Fv design notes: Ribonuclease P protein component (Calditrichota)

The target is the Ribonuclease P protein component from a Calditrichota bacterium, possibly one domain of it. The binder is an antibody Fv, VH plus VL. Residues are numbered sequentially along each chain, not by an antibody scheme.

Target: MSSKKFALPRKKILKRAAEIQAVFDAGIKRSGKYLTLFLKPESVGHEKFAVFINRRVGKAVQRNRMKRLIREIYRLHPDWFRGYSVIIYIKRFRDDYHYLEREVHQLLSRQA

Starting design: VH: EVQLVESGGGLVQPGGSLRLSCAASGFTLSNYDMHWVRQAPGKGLEWVASIESYDDFTSYADSVKGRFTISADTSKNTAYLQMNSLRAEDTAVYYCARYRYVYLDGSPFQVADYWGQGTLVTVSS VL: DIQMTQSPSSLSASVGDRVTITCRASQSIGSALAWYQQKPGKAPKLLIYSGSTLKSGVPSRFSGSRSGTDFTLTISSLQPEDFATYYCQQYLYARDTFGQGTKVEIK

In silico complex, binder last:
Amino acid sequence: MSSKKFALPRKKILKRAAEIQAVFDAGIKRSGKYLTLFLKPESVGHEKFAVFINRRVGKAVQRNRMKRLIREIYRLHPDWFRGYSVIIYIKRFRDDYHYLEREVHQLLSRQA
Amino acid sequence: EVQLVESGGGLVQPGGSLRLSCAASGFTLSNYDMHWVRQAPGKGLEWVASIESYDDFTSYADSVKGRFTISADTSKNTAYLQMNSLRAEDTAVYYCARYRYVYLDGSPFQVADYWGQGTLVTVSS
Amino acid sequence: DIQMTQSPSSLSASVGDRVTITCRASQSIGSALAWYQQKPGKAPKLLIYSGSTLKSGVPSRFSGSRSGTDFTLTISSLQPEDFATYYCQQYLYARDTFGQGTKVEIK
């Protein structure tokens, strides 16, 4: 499936430093083996997203690949993130869409 | 009020073991990364280990890897450092520290925003 | 790994003096630098992060600045409670790396 066919709208992207910091500060943190999610409650229709990666993960090409996989997971699962602005932080390299998809889903269903 | 209180330090012979505790209050441990940083007498600060307290994601300095184990019990709001096969060079004050994400200049960083008082570990024959 | 070189290793100053401490990174770290204060027998306290941002509750006489890979901590008017050792720390790459410290002694 082409990722360009399902590109994220610009309004869905966390860009403002204050908004990003608010998700880090106020978000519920849920950590897995490869990913950490920060989930901040948000009015439905106003949810935003960002992905960041630990600079120690792999090479630049690998880091860009991981970010693309995570953006794809977010884009293809709008129901999973309803009611939250979310940051997904990548801390280990794993070039496996389905593994990462399962980890994201597991972290979203976890009790805090 | 955020507080971190270390305990469990003491005198131990080379090859011995100790378990350090870091009791947290004023915040939920599982929402933060916890680190141990040590300071040998008269020396600077040396990072030792880190844990994401909910999921046991851990990292270690090369000097302690295989000998030290960091862990957390979120029900007790406490982090631990199990130290085995202790050596004279492990003699230090051991601090636990809370790390939080800070976004600046387009990147997230982690900084130690609160430290405990430290607990002294002396490894001596 | 990134080496952090602090200077001076120690200094003596009087109350009211302007004190400057420097920290050089062996390679670019952007603004990913923190300053800590440690008083004798006490834990380090975060003063400044991101090169120049004061932590909440830190007196305004403390400031941080950056020029390339050189970072400066300045105390504009030294107070008796500022007797301490100061450490820089980079947190951009790999594991945390601390400078060797600068001891500030009050005459």

Every structure and every verdict here is computed; nothing has been measured in the lab.

The site has two characters. One part is greasy and aromatic: A17, I20, F24, F38, F52 and Y89 of the target. Around it lies a strongly basic surface, with K29, R55, R56, K91, R92 and R110, and one acid, D25. In the starting model, VH CDR-H3 covers the greasy part with Y101, Y103 and P108, while R100 pairs with D25. CDR-H2 faces the basic residues with E52, Y54, D55 and F57, and VH D33 pairs with K29. VL adds L92 against R55. Each trial below is compared with the working design, the best so far.

Trial 1. VH Y101->F / VH Y103->P, both in CDR-H3. Predicted affinity is far lower, and the working design stays. Before the change, both tyrosines make backbone hydrogen bonds to Q21; Y101 also lies against F24, F38 and Y89, and Y103 against A17, I20, F24 and F52. Afterwards neither residue is placed reliably, so there are no new contacts to interpret. Proline's lack of an aromatic ring at 103 may contribute, but the pair is not separated.

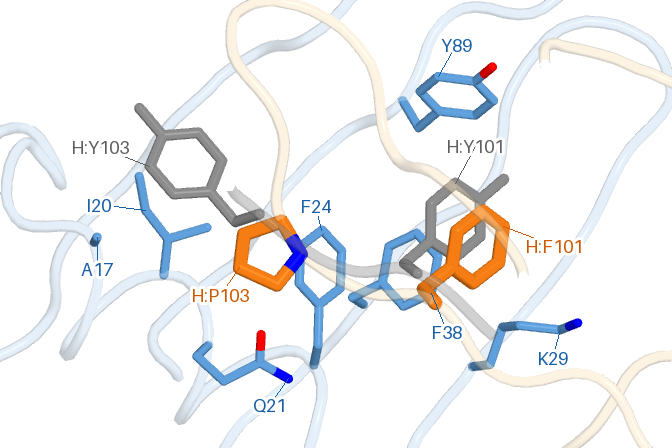
Close-up of VH Y101->F / VH Y103->P, old side chains gray, new ones orange, with target residues A17, I20, Q21, F24, K29, F38 and Y89 in blue. These views use one predicted model apiece and draw its polar contacts as dashes; the description keeps to bonds found in a majority of the models.

Trial 2. VH Y32->L in CDR-H1 / VH Y101->L in CDR-H3. The double mutant is predicted to bind far worse and is dropped. Y32 only grazes K29, and L32 has no stable contact. L101 keeps the backbone hydrogen bond to Q21 and still meets F24 and F38, but loses Y89. The modelled pose also shifts, and E52 loses its salt bridge with K91. Leucine is smaller than tyrosine and has no ring, which probably leaves the aromatic patch less well covered.

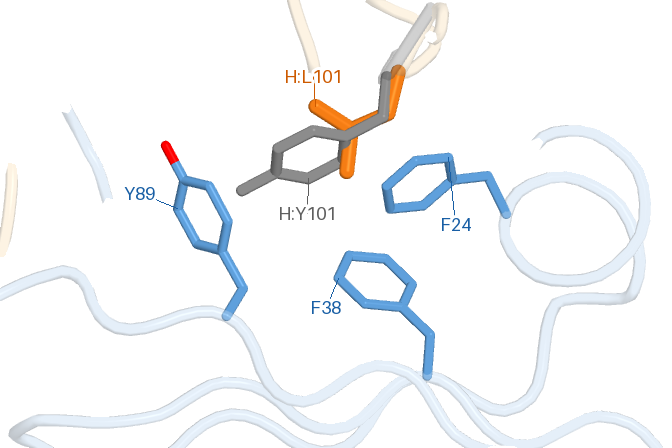
Close-up of VH Y101->L with target residues F24, F38 and Y89.

Trial 3. VH Y103->W in CDR-H3 / VL R95->Y in CDR-L3. This is a poorer predicted binder, so the working design is unchanged. W103 keeps its backbone hydrogen bond to Q21 and its contacts with A17, I20 and F52, but gives up F24. Nearby, Y101 loses Y89. In VL, R95 had no stable contact and Y95 only brushes R56. Tryptophan's extra bulk may suit this spot less well than tyrosine, though VL changed too.

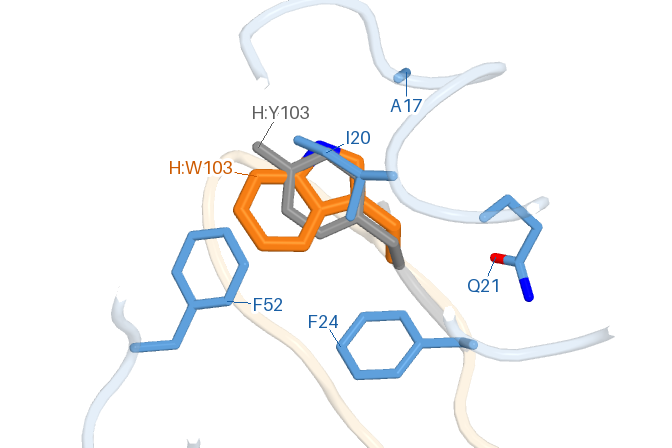
Close-up of VH Y103->W with target residues A17, I20, Q21, F24 and F52.

Trial 4. VH Y32->W in CDR-H1 / VH F57->V in CDR-H2. Predicted binding is essentially unchanged, and the replacements are not carried forward. W32 now rests on G27, and N31 gains a side-chain hydrogen bond to the G27 backbone plus contacts with G27 and I28. Against that, F57 had lain along K91 and R92, while the smaller V57 only grazes R92, and Y101 loses Y89. Gains and losses may simply offset each other.

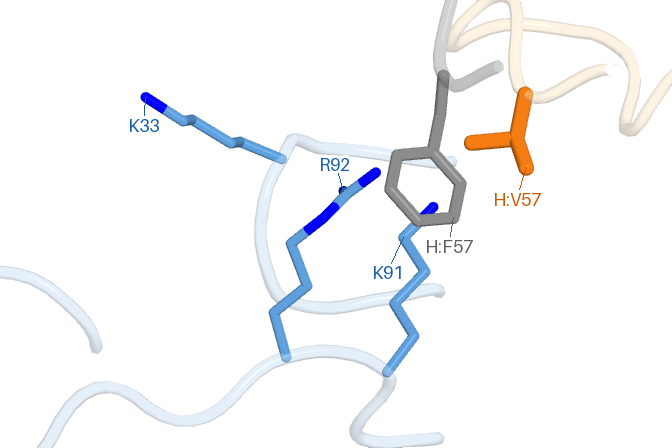
Close-up of VH F57->V with target residues K33, K91 and R92.

Trial 5. VH V102->H / VH P108->D, both in CDR-H3. In silico the pair underperforms the working design by a wide margin and is discarded. V102 had only a slight contact with Q21, whereas P108 sat against F24, F52 and Y89. Neither new residue has a reliable position in the model. A charged aspartate is a poor match for that greasy surface, which is a likely part of the problem.

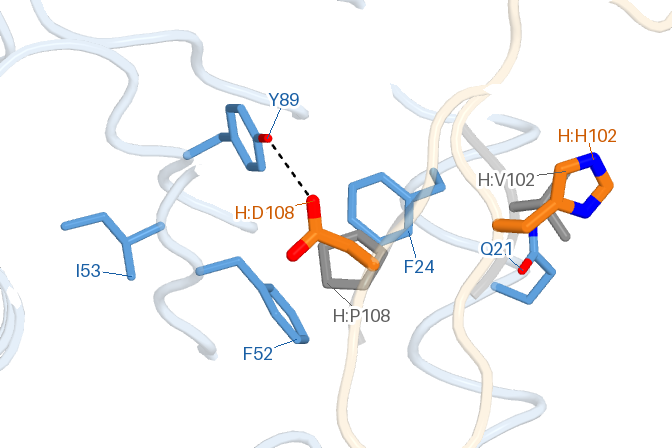
Close-up of VH V102->H / VH P108->D with target residues Q21, F24, F52, I53 and Y89.

Trial 6. VH D55->T in CDR-H2 / VL A94->P in CDR-L3. The two designs are predicted to bind about equally well, and the working design stays. D55 had a salt bridge with R110; uncharged T55 cannot form one and has no stable contact. VL residue 94 grazes R56 both before and after. The contacts do not explain why losing the salt bridge costs so little.

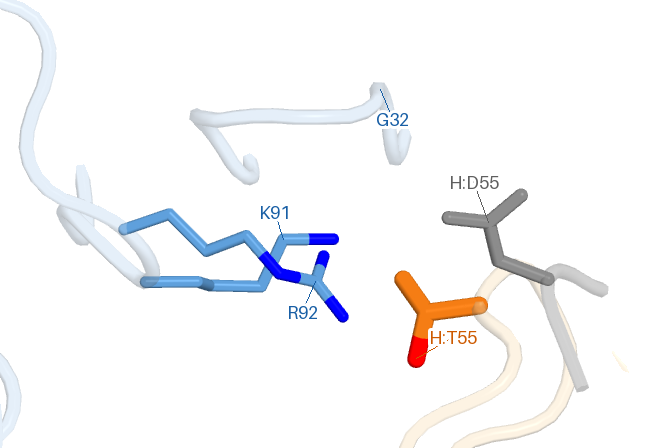
Close-up of VH D55->T, the old binder laid onto the new pose, with target residues G32, K91 and R92.

Trial 7. VH E52->D in CDR-H2 / VL L92->Y in CDR-L3. This is a better predicted binder and becomes the working design. D52 keeps the salt bridge with K91 but loses E52's hydrogen bonds to S31 and T36. Y92 still lies against R55, as L92 did, and adds a hydrogen bond to it. VH Y54 also comes to rest on S31. Tyrosine's polar group beside an arginine may account for some of the gain, but the two replacements were not tested apart.

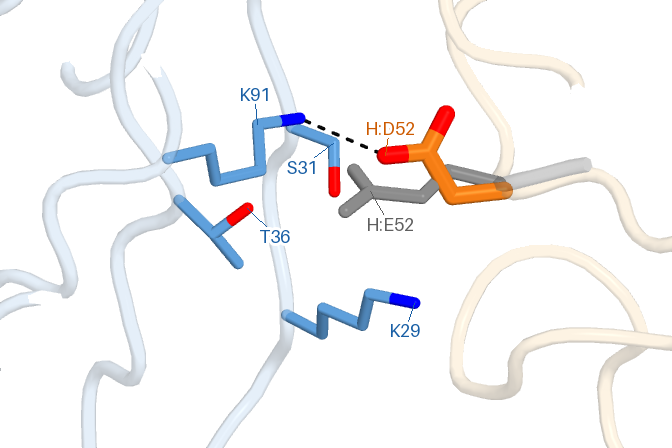
Close-up of VH E52->D with target residues K29, S31, T36 and K91.

Trial 8. VH Y54->D in CDR-H2 / VL A94->E in CDR-L3. The pair outperforms the working design in silico and replaces it. Y54 had only rested on S31; D54 keeps that contact, adds a side-chain hydrogen bond to the S31 backbone, and forms a salt bridge with R110. E94 turns a slight contact with R56 into a salt bridge and also hydrogen-bonds to N54 of the target. VH S30 gains a backbone hydrogen bond to K29. Two new acids facing two arginines are a plausible reason, with the credit shared.

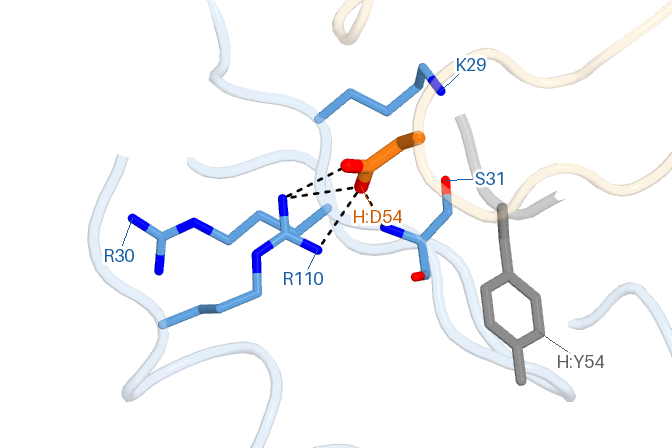
Close-up of VH Y54->D, the old binder laid onto the new pose, with target residues K29, R30, S31 and R110.

Trial 9. VH D54->G in CDR-H2 / VH Y103->D in CDR-H3. Predicted affinity falls a long way, and the working design stands. G54 has no side chain to hold R110 and merely grazes S31. D103 keeps only I20, losing A17, F24, F52 and the backbone hydrogen bond to Q21. N31 gains contacts with G27 and I28, but S30 loses K29 and F57 loses R92. A charge among greasy residues probably hurts at 103, though the loss at 54 may matter as well.

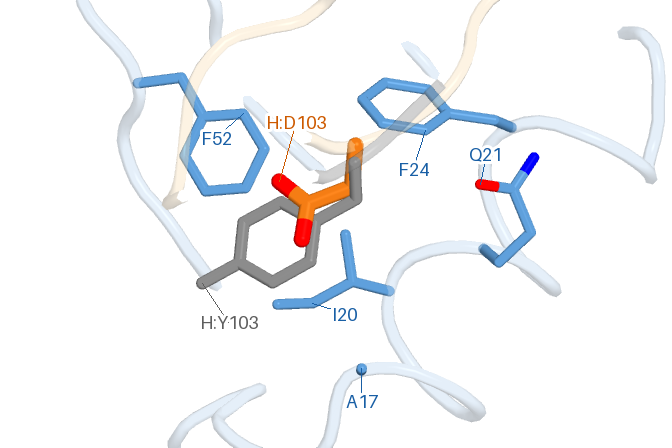
Close-up of VH Y103->D with target residues A17, I20, Q21, F24 and F52.

Trial 10. VH D52->T in CDR-H2 / VH G106->R in CDR-H3. The result is predicted to bind worse and is set aside. By now D52 bridges K29 and K91 and hydrogen-bonds to S31; T52 only grazes K29. Residue 106 has a marginal contact with F52 either way. S30 also loses its bond to K29, and D54 its salt bridge with R110. Swapping an acid for a neutral side chain between two lysines is the likeliest cause visible in the contacts.

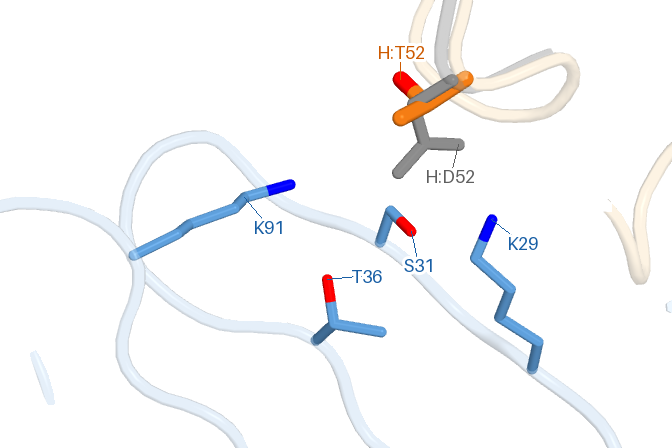
Close-up of VH D52->T with target residues K29, S31, T36 and K91.

Trial 11. VH F57->D in CDR-H2 / VH Y101->W in CDR-H3. The new design is a better predicted binder and becomes the working design. F57 had lain against R92; D57 forms a salt bridge with it instead. W101 keeps the backbone hydrogen bond to Q21 and the contacts with F24 and F38, and also reaches Y89. An acid beside an arginine and a larger ring on an aromatic patch both make sense, but their shares cannot be told apart.

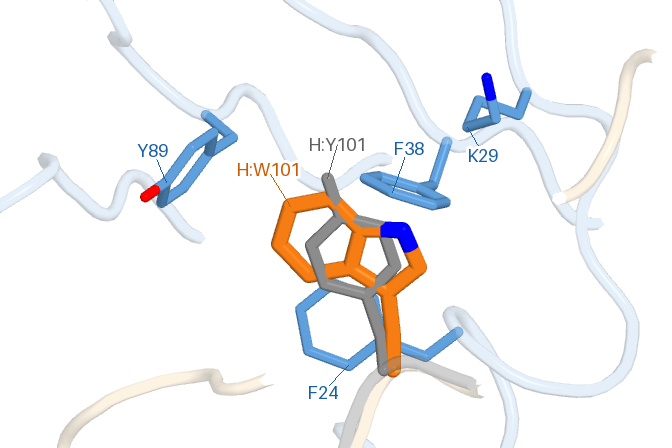
Close-up of VH Y101->W with target residues F24, K29, F38 and Y89.

Trial 12. VH R100->E in CDR-H3 / VL Y92->G in CDR-L3. In silico this underperforms, and the working design is kept. R100 had a salt bridge with D25; E100 puts a second negative charge near it, where repulsion is expected. Y92 had both lain against R55 and hydrogen-bonded to it, while G92 offers only a backbone hydrogen bond to R56. Either change could be responsible.

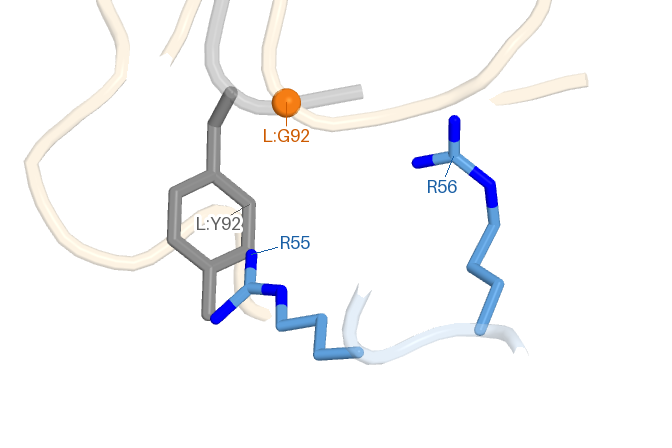
Close-up of VL Y92->G with target residues R55 and R56.

Trial 13. VH D54->T in CDR-H2 / VH R100->E in CDR-H3. Predicted binding is again worse, so neither replacement is kept. T54 holds a hydrogen bond to S31 but, being uncharged, loses the salt bridge with R110. E100 once more sits near D25 with the same charge. D33 regains a salt bridge with K29 while S30 loses its backbone bond there. Poorer charge pairing at both positions fits the result.

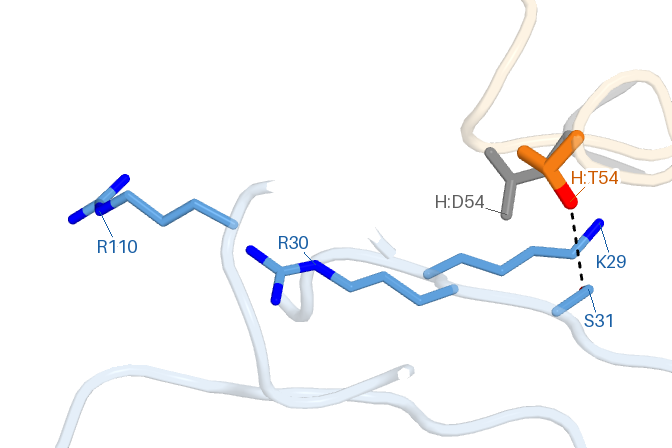
Close-up of VH D54->T with target residues K29, R30, S31 and R110.

Trial 14. VH W101->L / VH G106->I, both in CDR-H3. This is a far poorer predicted binder, and the working design remains. L101 keeps Q21, F24 and F38 but loses Y89, just as leucine did in trial 2. I106, like G106, hardly meets F52. D33 gains a salt bridge with K29, and S30 loses its bond to the same residue. The missing aromatic ring at 101 is the likeliest reason, although 106 changed too.

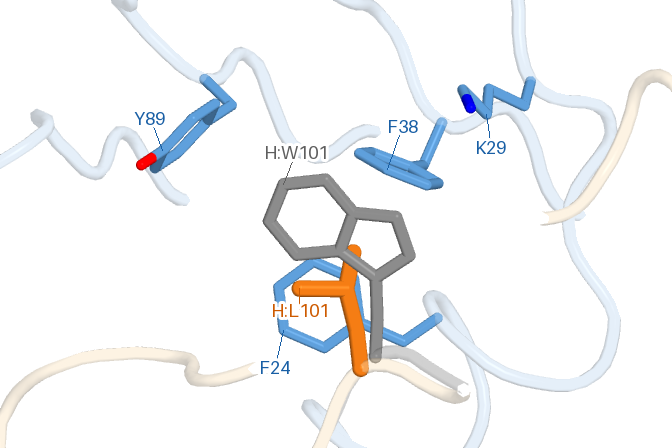
Close-up of VH W101->L with target residues F24, K29, F38 and Y89.

The best design overall is the one from trial 11, and it is predicted to bind far better than the starting design. It carries VH E52->D / Y54->D / F57->D / Y101->W and VL L92->Y / A94->E.

Final design: VH: EVQLVESGGGLVQPGGSLRLSCAASGFTLSNYDMHWVRQAPGKGLEWVASIDSDDDDTSYADSVKGRFTISADTSKNTAYLQMNSLRAEDTAVYYCARYRWVYLDGSPFQVADYWGQGTLVTVSS VL: DIQMTQSPSSLSASVGDRVTITCRASQSIGSALAWYQQKPGKAPKLLIYSGSTLKSGVPSRFSGSRSGTDFTLTISSLQPEDFATYYCQQYYYERDTFGQGTKVEIK

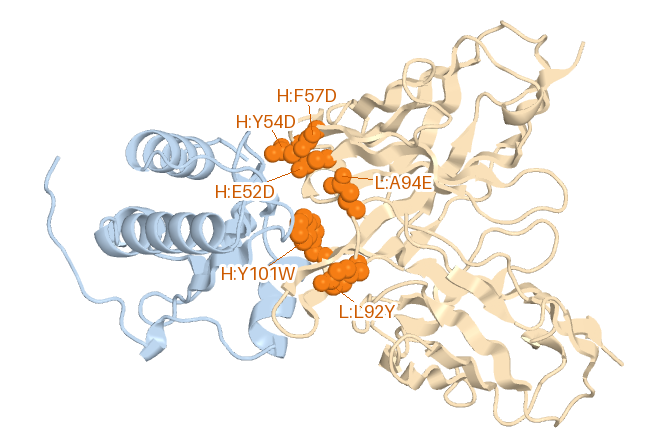
The whole final complex, target pale blue and binder pale orange, with the side chains that differ from the start shown as orange spheres.

What this target wants from a binder

The predictions favor a greasy, aromatic center with acids around it. In VH CDR-H3, position 101 favors a large aromatic, with tryptophan in the best design; both leucine trials did far worse. Position 103 favors tyrosine: proline, tryptophan and aspartate all came in losing pairs. P108 suits the patch of F24, F52 and Y89, and the one trial placing an acid there fared far worse.

R100 is the exception among the charges. It pairs with D25 of the target, and both trials with glutamate there lost ground.

CDR-H2 favors aspartate at 52, 54 and 57, facing K29, R110 and R92. Neutral replacements at 52 and 54 came only in losing pairs. D55 pairs with K91 in the final model, but threonine was tolerated there in an earlier background, so its value is less certain. In VL, tyrosine at 92 and glutamate at 94 suit R55 and R56.

The things to avoid are charge in the greasy center, an acid beside D25, and the loss of acids that face the basic rim. Because every trial changed two residues, these remain leanings for each position, not isolated effects.